# Side-chain preferences of a nanobody designed against IbaG

The target is the bacterial acid stress protein IbaG.

Target sequence: MSIGTAEIERLITEAIPGAEVNADTDDGHHYTAVVVAEAFRGKSRVQQHQMVNAALKQVLDSGELHALALKTNAPE

Starting nanobody, numbered sequentially along the chain: QVQLVESGGGLVRTGGSLRLSCAASGSISGITNTKWYRQAPGLQREWIATIMRSGRTLYASSVEGRFTGSRENEETVYLYLNNLEPEDTAVYYCEVTDTKRGVEYWGQGTQVTVSS

A model of the two together, with the target as the first chain:
Amino acid sequence: MSIGTAEIERLITEAIPGAEVNADTDDGHHYTAVVVAEAFRGKSRVQQHQMVNAALKQVLDSGELHALALKTNAPE
Amino acid sequence: QVQLVESGGGLVRTGGSLRLSCAASGSISGITNTKWYRQAPGLQREWIATIMRSGRTLYASSVEGRFTGSRENEETVYLYLNNLEPEDTAVYYCEVTDTKRGVEYWGQGTQVTVSS
């Protein structure tokens, strides 16, 4: 079962208020998410990715989402 | 319910330009991203651009530098197609995401044809 891009975007936005999120997939199994949030300013890439993974913990643990590539930035 | 209408497609020569629009109506308060896709005959649908509520834009590499998206307001976004080539011929669709409901809405598409 694929979770869908809209739900991924919802979960990240809920956990990181003000985040702008674009999730995409070609096959419903391998996802890419671009996340831009002020909360990322001053944080390492690892820390930023940990914040996103925390937002998605339940769906990662359940296996609904199992292949996710992240690109994270603070707003320019 | 959200309804989307794409417009602005047409026939244009190689090197030409078009402006597409995507207009949303209905219960749009929860709408966030507007995404553009295209599909040529016999091919899979291809993501080409995302225009976020803030106006931030993302592009696929195949169109970056040639296409420009902009947000007019909460209801309407534009996609400017410049330096068009025959391989850009496709039906162009817009899609919006309602992140509060976790659903997507799609338009019916607008045809873009680029002649050599």
């Amino acid at each position: 079962m694929s979770i869908g891009t809209a739900e991924i975007e919802r979960l990240i936005t809920e956990a990181i208020p003000g985040a702008e999120v674009n999730a995409d997939t070609d096959d419903g199994h391998h996802y890419t998410a671009v996340v831009v949030a002020e909360a990322f300013r001053g944080k390492s890439r690892v820390q930023q990715h940990q914040m996103v993974n925390a937002a998605l913990k339940q769906v990662l643990d359940s296996g609904e989402l199992h292949a996710l590539a992240l690109k994270t930035n603070a707003p320019e | 319910q959200v309804q989307l209408v794409e417009s602005g497609g047409g026939l244009v020569r190689t090197g030409g330009s078009l402006r597409l629009s995507c207009a949303a109506s209905g219960s749009i308060s929860g709408i966030t991203n507007t995404k553009w896709y295209r599909q040529a005959p016999g091919l899979q649908r291809e993501w080409i651009a995302t225009i976020m509520r803030s106006g931030r834009t993302l592009y696929a590499s195949s169109v970056e530098g040639r296409f420009t998206g902009s947000r007019e307001n909460e209801e309407t976004v534009y996609l400017y197609l410049n330096n068009l080539e025959p391989e850009d011929t496709a039906v162009y669709y817009c899609e919006v995401t309602d992140t509060k409901r976790g659903v997507e809405y799609w338009g019916q598409g607008t045809q873009v044809t680029v002649s050599s």

All structures and effects on binding are predictions rather than measurements, and they may be mistaken.

## CDR2 and the target strand

The first variant carries S54V in CDR2, where the nanobody's serine forms a hydrogen bond with target E20. It ranks lower than the starting sequence, which remains the working design. No reliable binding mode emerges, so the valine's contacts are unknown, but its side chain has no donor to offer the carboxylate.

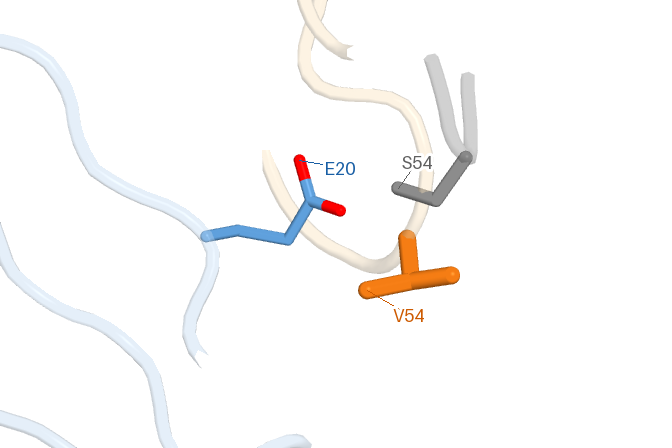
S54V beside target E20, with the old side chain in gray, the new one in orange and target residues in blue. Only one of the repeated predictions is pictured each time, with dashes for its possible hydrogen bonds; the discussion ignores those that don't recur across predictions.

The next variant combines T50N with S54N. Nanobody T50 rests against target N22 and hydrogen-bonds to it, while S54 bonds to target E20. The pair is computed to be unfavorable and is set aside. Its placement is uncertain; asparagine can form hydrogen bonds, but its different reach may not suit one or both sites.

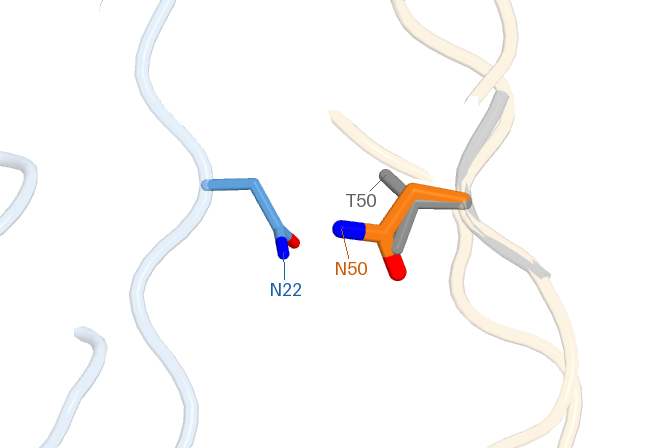
T50N near target N22, with the variant superimposed on the working design's pose.

S54W exchanges the same serine, the partner of target E20, for a large indole. This substitution is expected to reduce affinity and is not kept. The complex cannot be modelled with confidence, and a plausible inference is that the ring cannot reproduce the bond made by a compact hydroxyl.

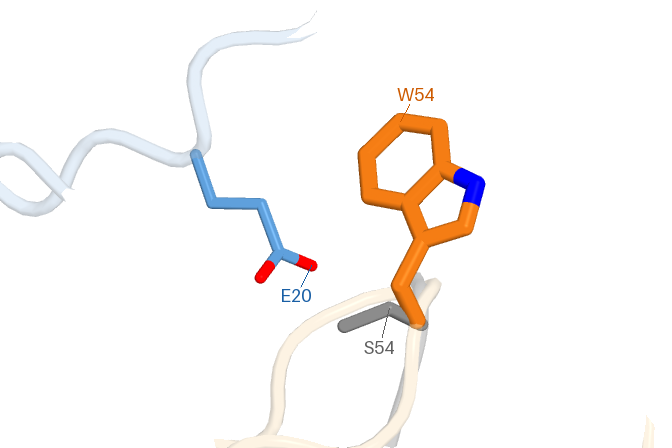
S54W near target E20, overlaid on the working design's pose.

S54D is then paired with T97S in CDR3, altering both the bond to target E20 and a threonine that lies against target A6. The variant ranks worse and is dropped, with no dependable structure. Aspartate may repel E20, and serine lacks a methyl group that could help cover A6, but the two effects cannot be separated.

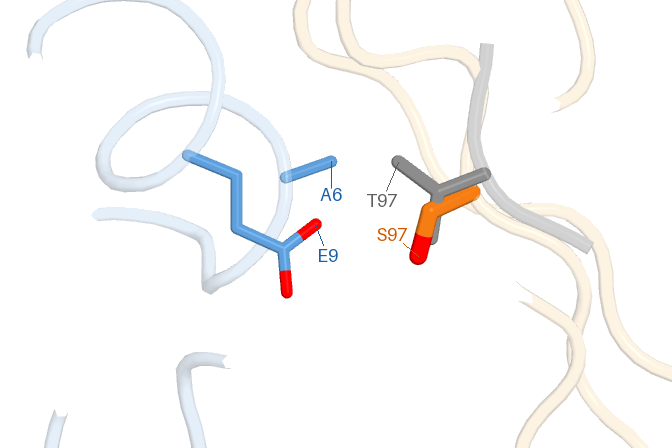
T97S with target A6 and E9.

## Contacts along the helix and the sheet

E104A removes a CDR3 carboxylate that only grazes T5 and A6 on the target helix. The ranking is essentially unchanged, and the working design keeps E104. The alanine retains a faint contact with A6, suggesting that neither side chain contributes much in this setting.

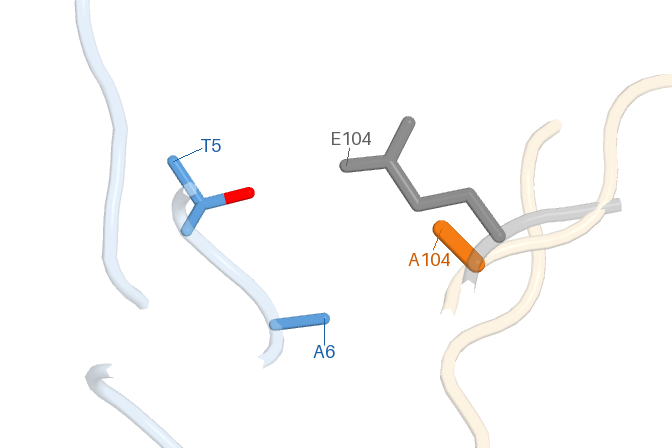
E104A with target T5 and A6.

T50L and T99D together replace the threonine bonded to target N22 and a CDR3 threonine in marginal contact with target E9 and R10. The combination is expected to hurt binding and is not adopted. Its geometry is unresolved. Leucine lacks the hydroxyl for N22, and aspartate brings negative charge near E9, so either could be responsible.

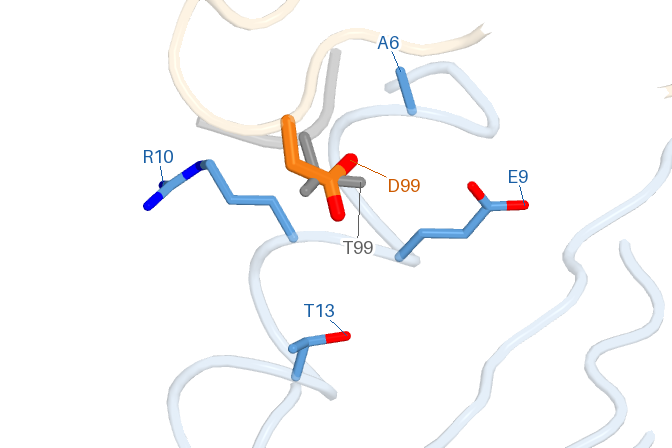
T99D among target A6, E9, R10 and T13, superimposed on the working design's pose.

S54R puts a positive charge in place of the serine bonded to target E20. It ranks lower and is discarded, without a trustworthy model of the complex. Although the charges are complementary, nanobody R56 already forms a salt bridge with E20, and a second long cation may be hard to accommodate. Together, the substitutions at position 54 suggest a preference for a small, neutral donor.

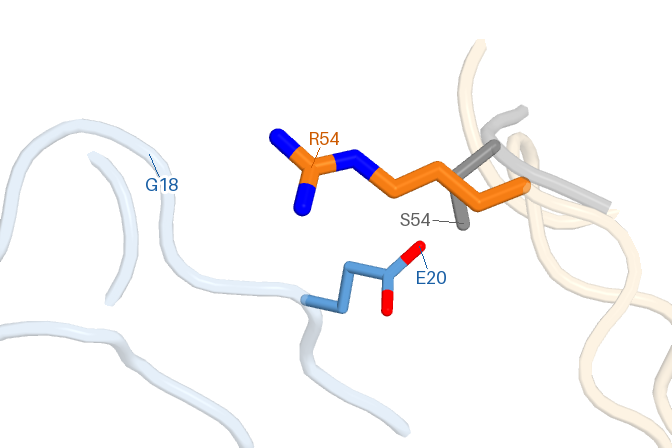
S54R with target G18 and E20.

L58D changes a CDR2 leucine that lies across N22 and V34 on the target sheet. The substitution is computed to be unfavorable, so leucine stays. The aspartate cannot be placed reliably, but a short, charged group is probably a poor cover for the nonpolar V34.

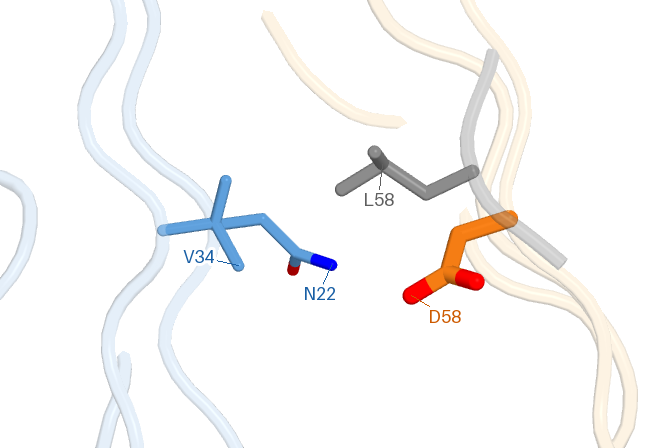
L58D with target N22 and V34.

L58F offers the same patch, target N22 and V34, an aromatic ring in place of leucine. This variant also ranks worse and is left behind, its binding mode uncertain. Hydrophobicity alone therefore seems insufficient at position 58, where the size and shape of leucine may matter as well.

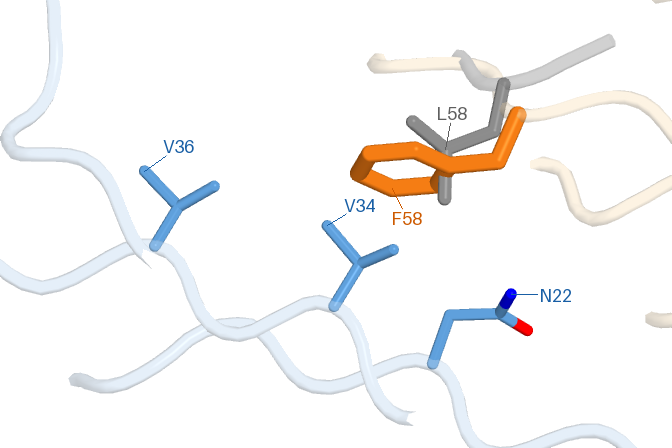
L58F with target N22, V34 and V36.

## CDR1, CDR3 and the central hydrogen bonds

I31V and G102W are introduced together. In CDR1, I31 has no persistent contact with the target, while G102 in CDR3 just brushes target A6. The variant ranks far higher and becomes the working design.

The new tryptophan lies against E9, R10 and T13 of the target helix, and nanobody E104 takes over from T97 in contacting target A6. V31 still makes no lasting contact. Added coverage of the helix is the likelier explanation, although neither substitution is tested alone.

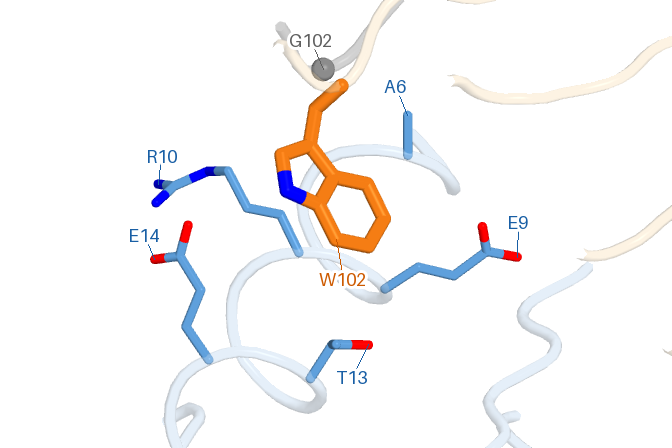
G102W with target A6, E9, R10, T13 and E14.

On this background, N33A and T50I alter two polar residues: N33 in CDR1 bonds to the backbone of target V21, and T50 bonds to target N22. The pair is expected to reduce affinity greatly and is rejected. No credible pose is obtained. Neither new side chain can form hydrogen bonds, so the loss of polar pairing with the strand is a likely cause, with the share of each position unknown.

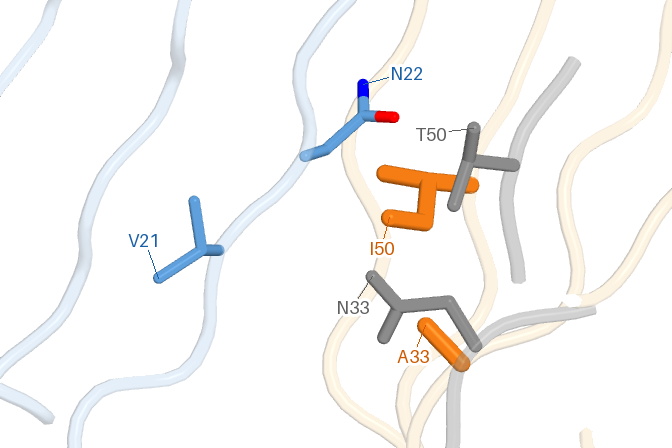
T50I and N33A with target V21 and N22.

## Packing against the strand and the helix

M52F replaces a CDR2 methionine that stretches over target E20, V21 and N22. The substitution is expected to enhance affinity and joins the working design.

Phenylalanine covers E20 and V21, while nanobody framework residue W47 now meets N22. The hydrogen bond from nanobody N33 to target V21 disappears, as does a backbone hydrogen bond between nanobody S54 and target E20. A flat, rigid ring may fit the strand well enough to outweigh these losses.

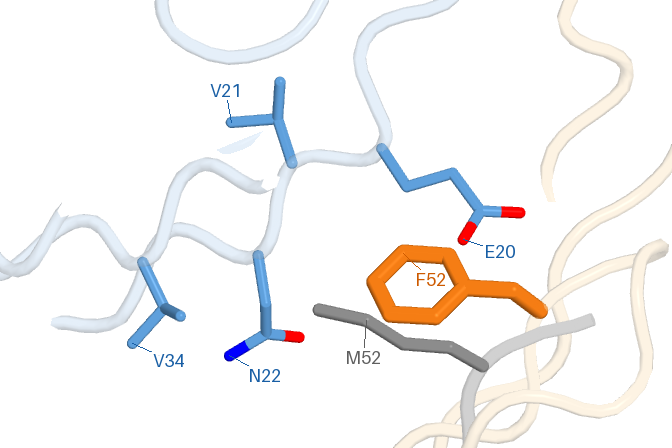
M52F with target E20, V21, N22 and V34.

L58K and W102F change the leucine over target N22 and V34 together with the tryptophan against target E9, R10 and T13. The result is computed to be strongly unfavorable, and neither is retained. The new contacts cannot be assigned. A charge beside V34 would plausibly be costly, as suggested for L58D, but a contribution from the phenylalanine cannot be excluded.

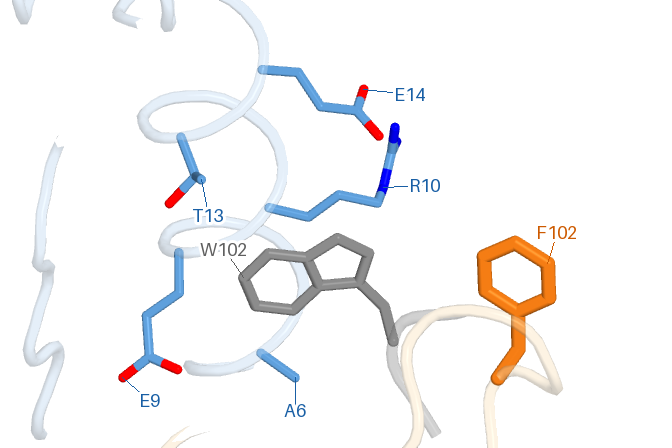
W102F with target A6, E9, R10, T13 and E14, overlaid on the working design's pose.

E95T and W102A both fall in CDR3. Nanobody E95 has no stable target contact, whereas W102 covers E9, R10 and T13 on the target helix. This variant ranks better, and both substitutions pass into the working design.

The alanine sits against target A6 and R10, and T95 remains without a steady partner. Nanobody N33 regains its bond to the target V21 backbone and adds one to target E9. Nanobody T99 settles against target T13, while E104 loses its packing with target A6.

A large ring at position 102 is thus dispensable in this setting. Alanine may let neighboring residues approach the helix while still supplying a methyl group that glycine lacks. Removing a negative charge may also help against this acidic surface, and the paired change leaves the credit undecided.

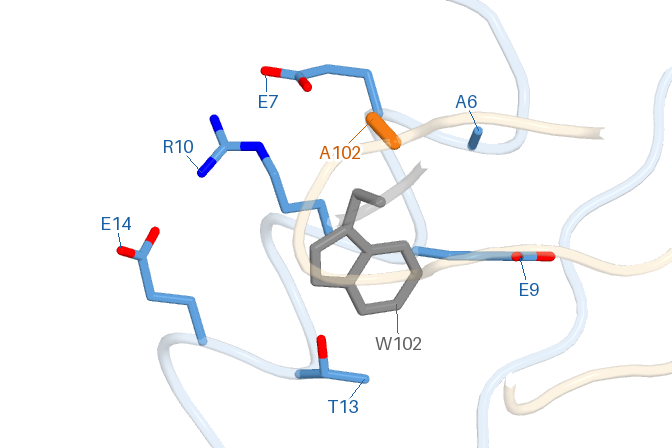
W102A with target A6, E7, E9, R10, T13 and E14.

## The CDR2 surface

F52V substitutes a small, branched side chain for the ring lying over target E20 and V21. It ranks far lower, and F52 is kept. The complex is too uncertain to interpret, but valine probably lacks the reach that lets both methionine and phenylalanine cover the strand.

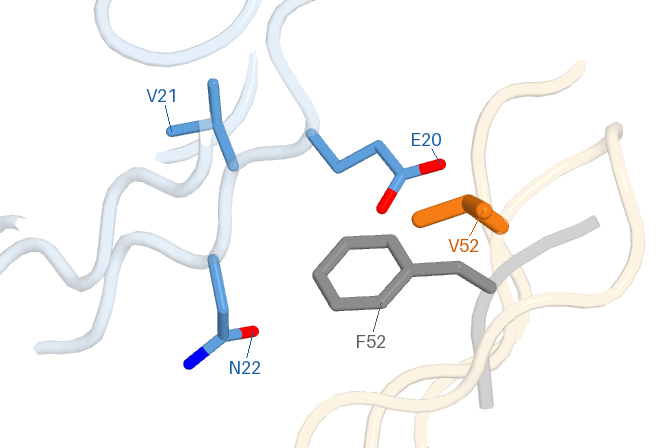
F52V with target E20, V21 and N22.

F52P places proline at the same position, again removing the ring from target E20 and V21. It is expected to hurt binding severely and is not carried forward. No well-defined pose results. Like valine, proline offers little reach, and its constrained backbone and missing amide hydrogen may also distort CDR2.

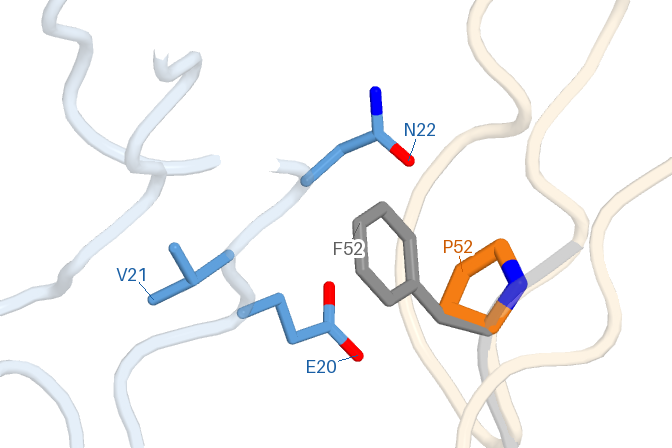
F52P with target E20, V21 and N22, superimposed on the working design's pose.

S54Y and L58S enlarge the serine bonded to target E20 and shrink the leucine that now contacts target V34. The variant ranks much worse, leaving the working design unchanged. Its contacts cannot be established, nor the cost divided, but the result agrees with the earlier preferences for a small donor at 54 and leucine at 58.

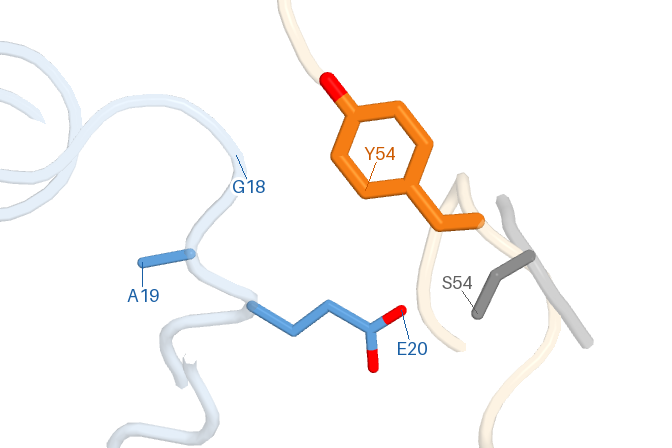
S54Y with target G18, A19 and E20.

## The assembled interface

The best design carries I31V, M52F, E95T and G102A relative to the starting nanobody. It ranks far higher than the start, and its interface is predicted with confidence.

Final sequence: QVQLVESGGGLVRTGGSLRLSCAASGSISGVTNTKWYRQAPGLQREWIATIFRSGRTLYASSVEGRFTGSRENEETVYLYLNNLEPEDTAVYYCTVTDTKRAVEYWGQGTQVTVSS

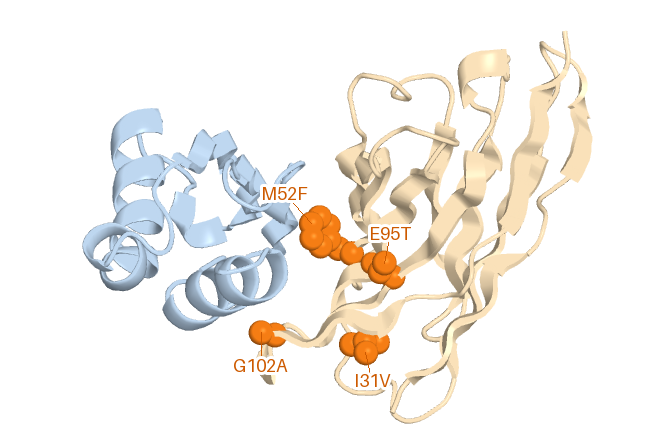
The whole final complex, with IbaG in pale blue, the nanobody in pale orange and the side chains that differ from the start as orange spheres.

The predictions favor a binder with a polar center that engages both the helix and the strand of IbaG. Nanobody N33 hydrogen-bonds to target E9 and the V21 backbone, T50 to target N22, and S54 to target E20. Two cations complement the acidic surface: K35 forms a salt bridge with target E9 and bonds to target N22 and the A23 backbone, while R56 pairs with target E20 and rests on target V36. Neither cation is varied, so their importance is inferred from contacts alone, and N33 and T50 are changed only alongside other residues.

Around this center, the favored side chains are matched in size to their patches. Phenylalanine is preferred at 52 over target E20 and V21, and leucine at 58 over target V34, with framework W47 lying against target N22 and D24. On the helix, nanobody T99 meets target E9 and T13, and position 102 appears to benefit from a side chain that makes contact. Alanine serves there when accompanied by T95.

The predictions argue against short side chains at 52, charged or aromatic replacements at 58, and bulky, charged or nonpolar replacements for the serine at 54. They favor preserving the hydrogen-bonding groups at 33 and 50 while fitting the surrounding side chains closely to the strand and helix.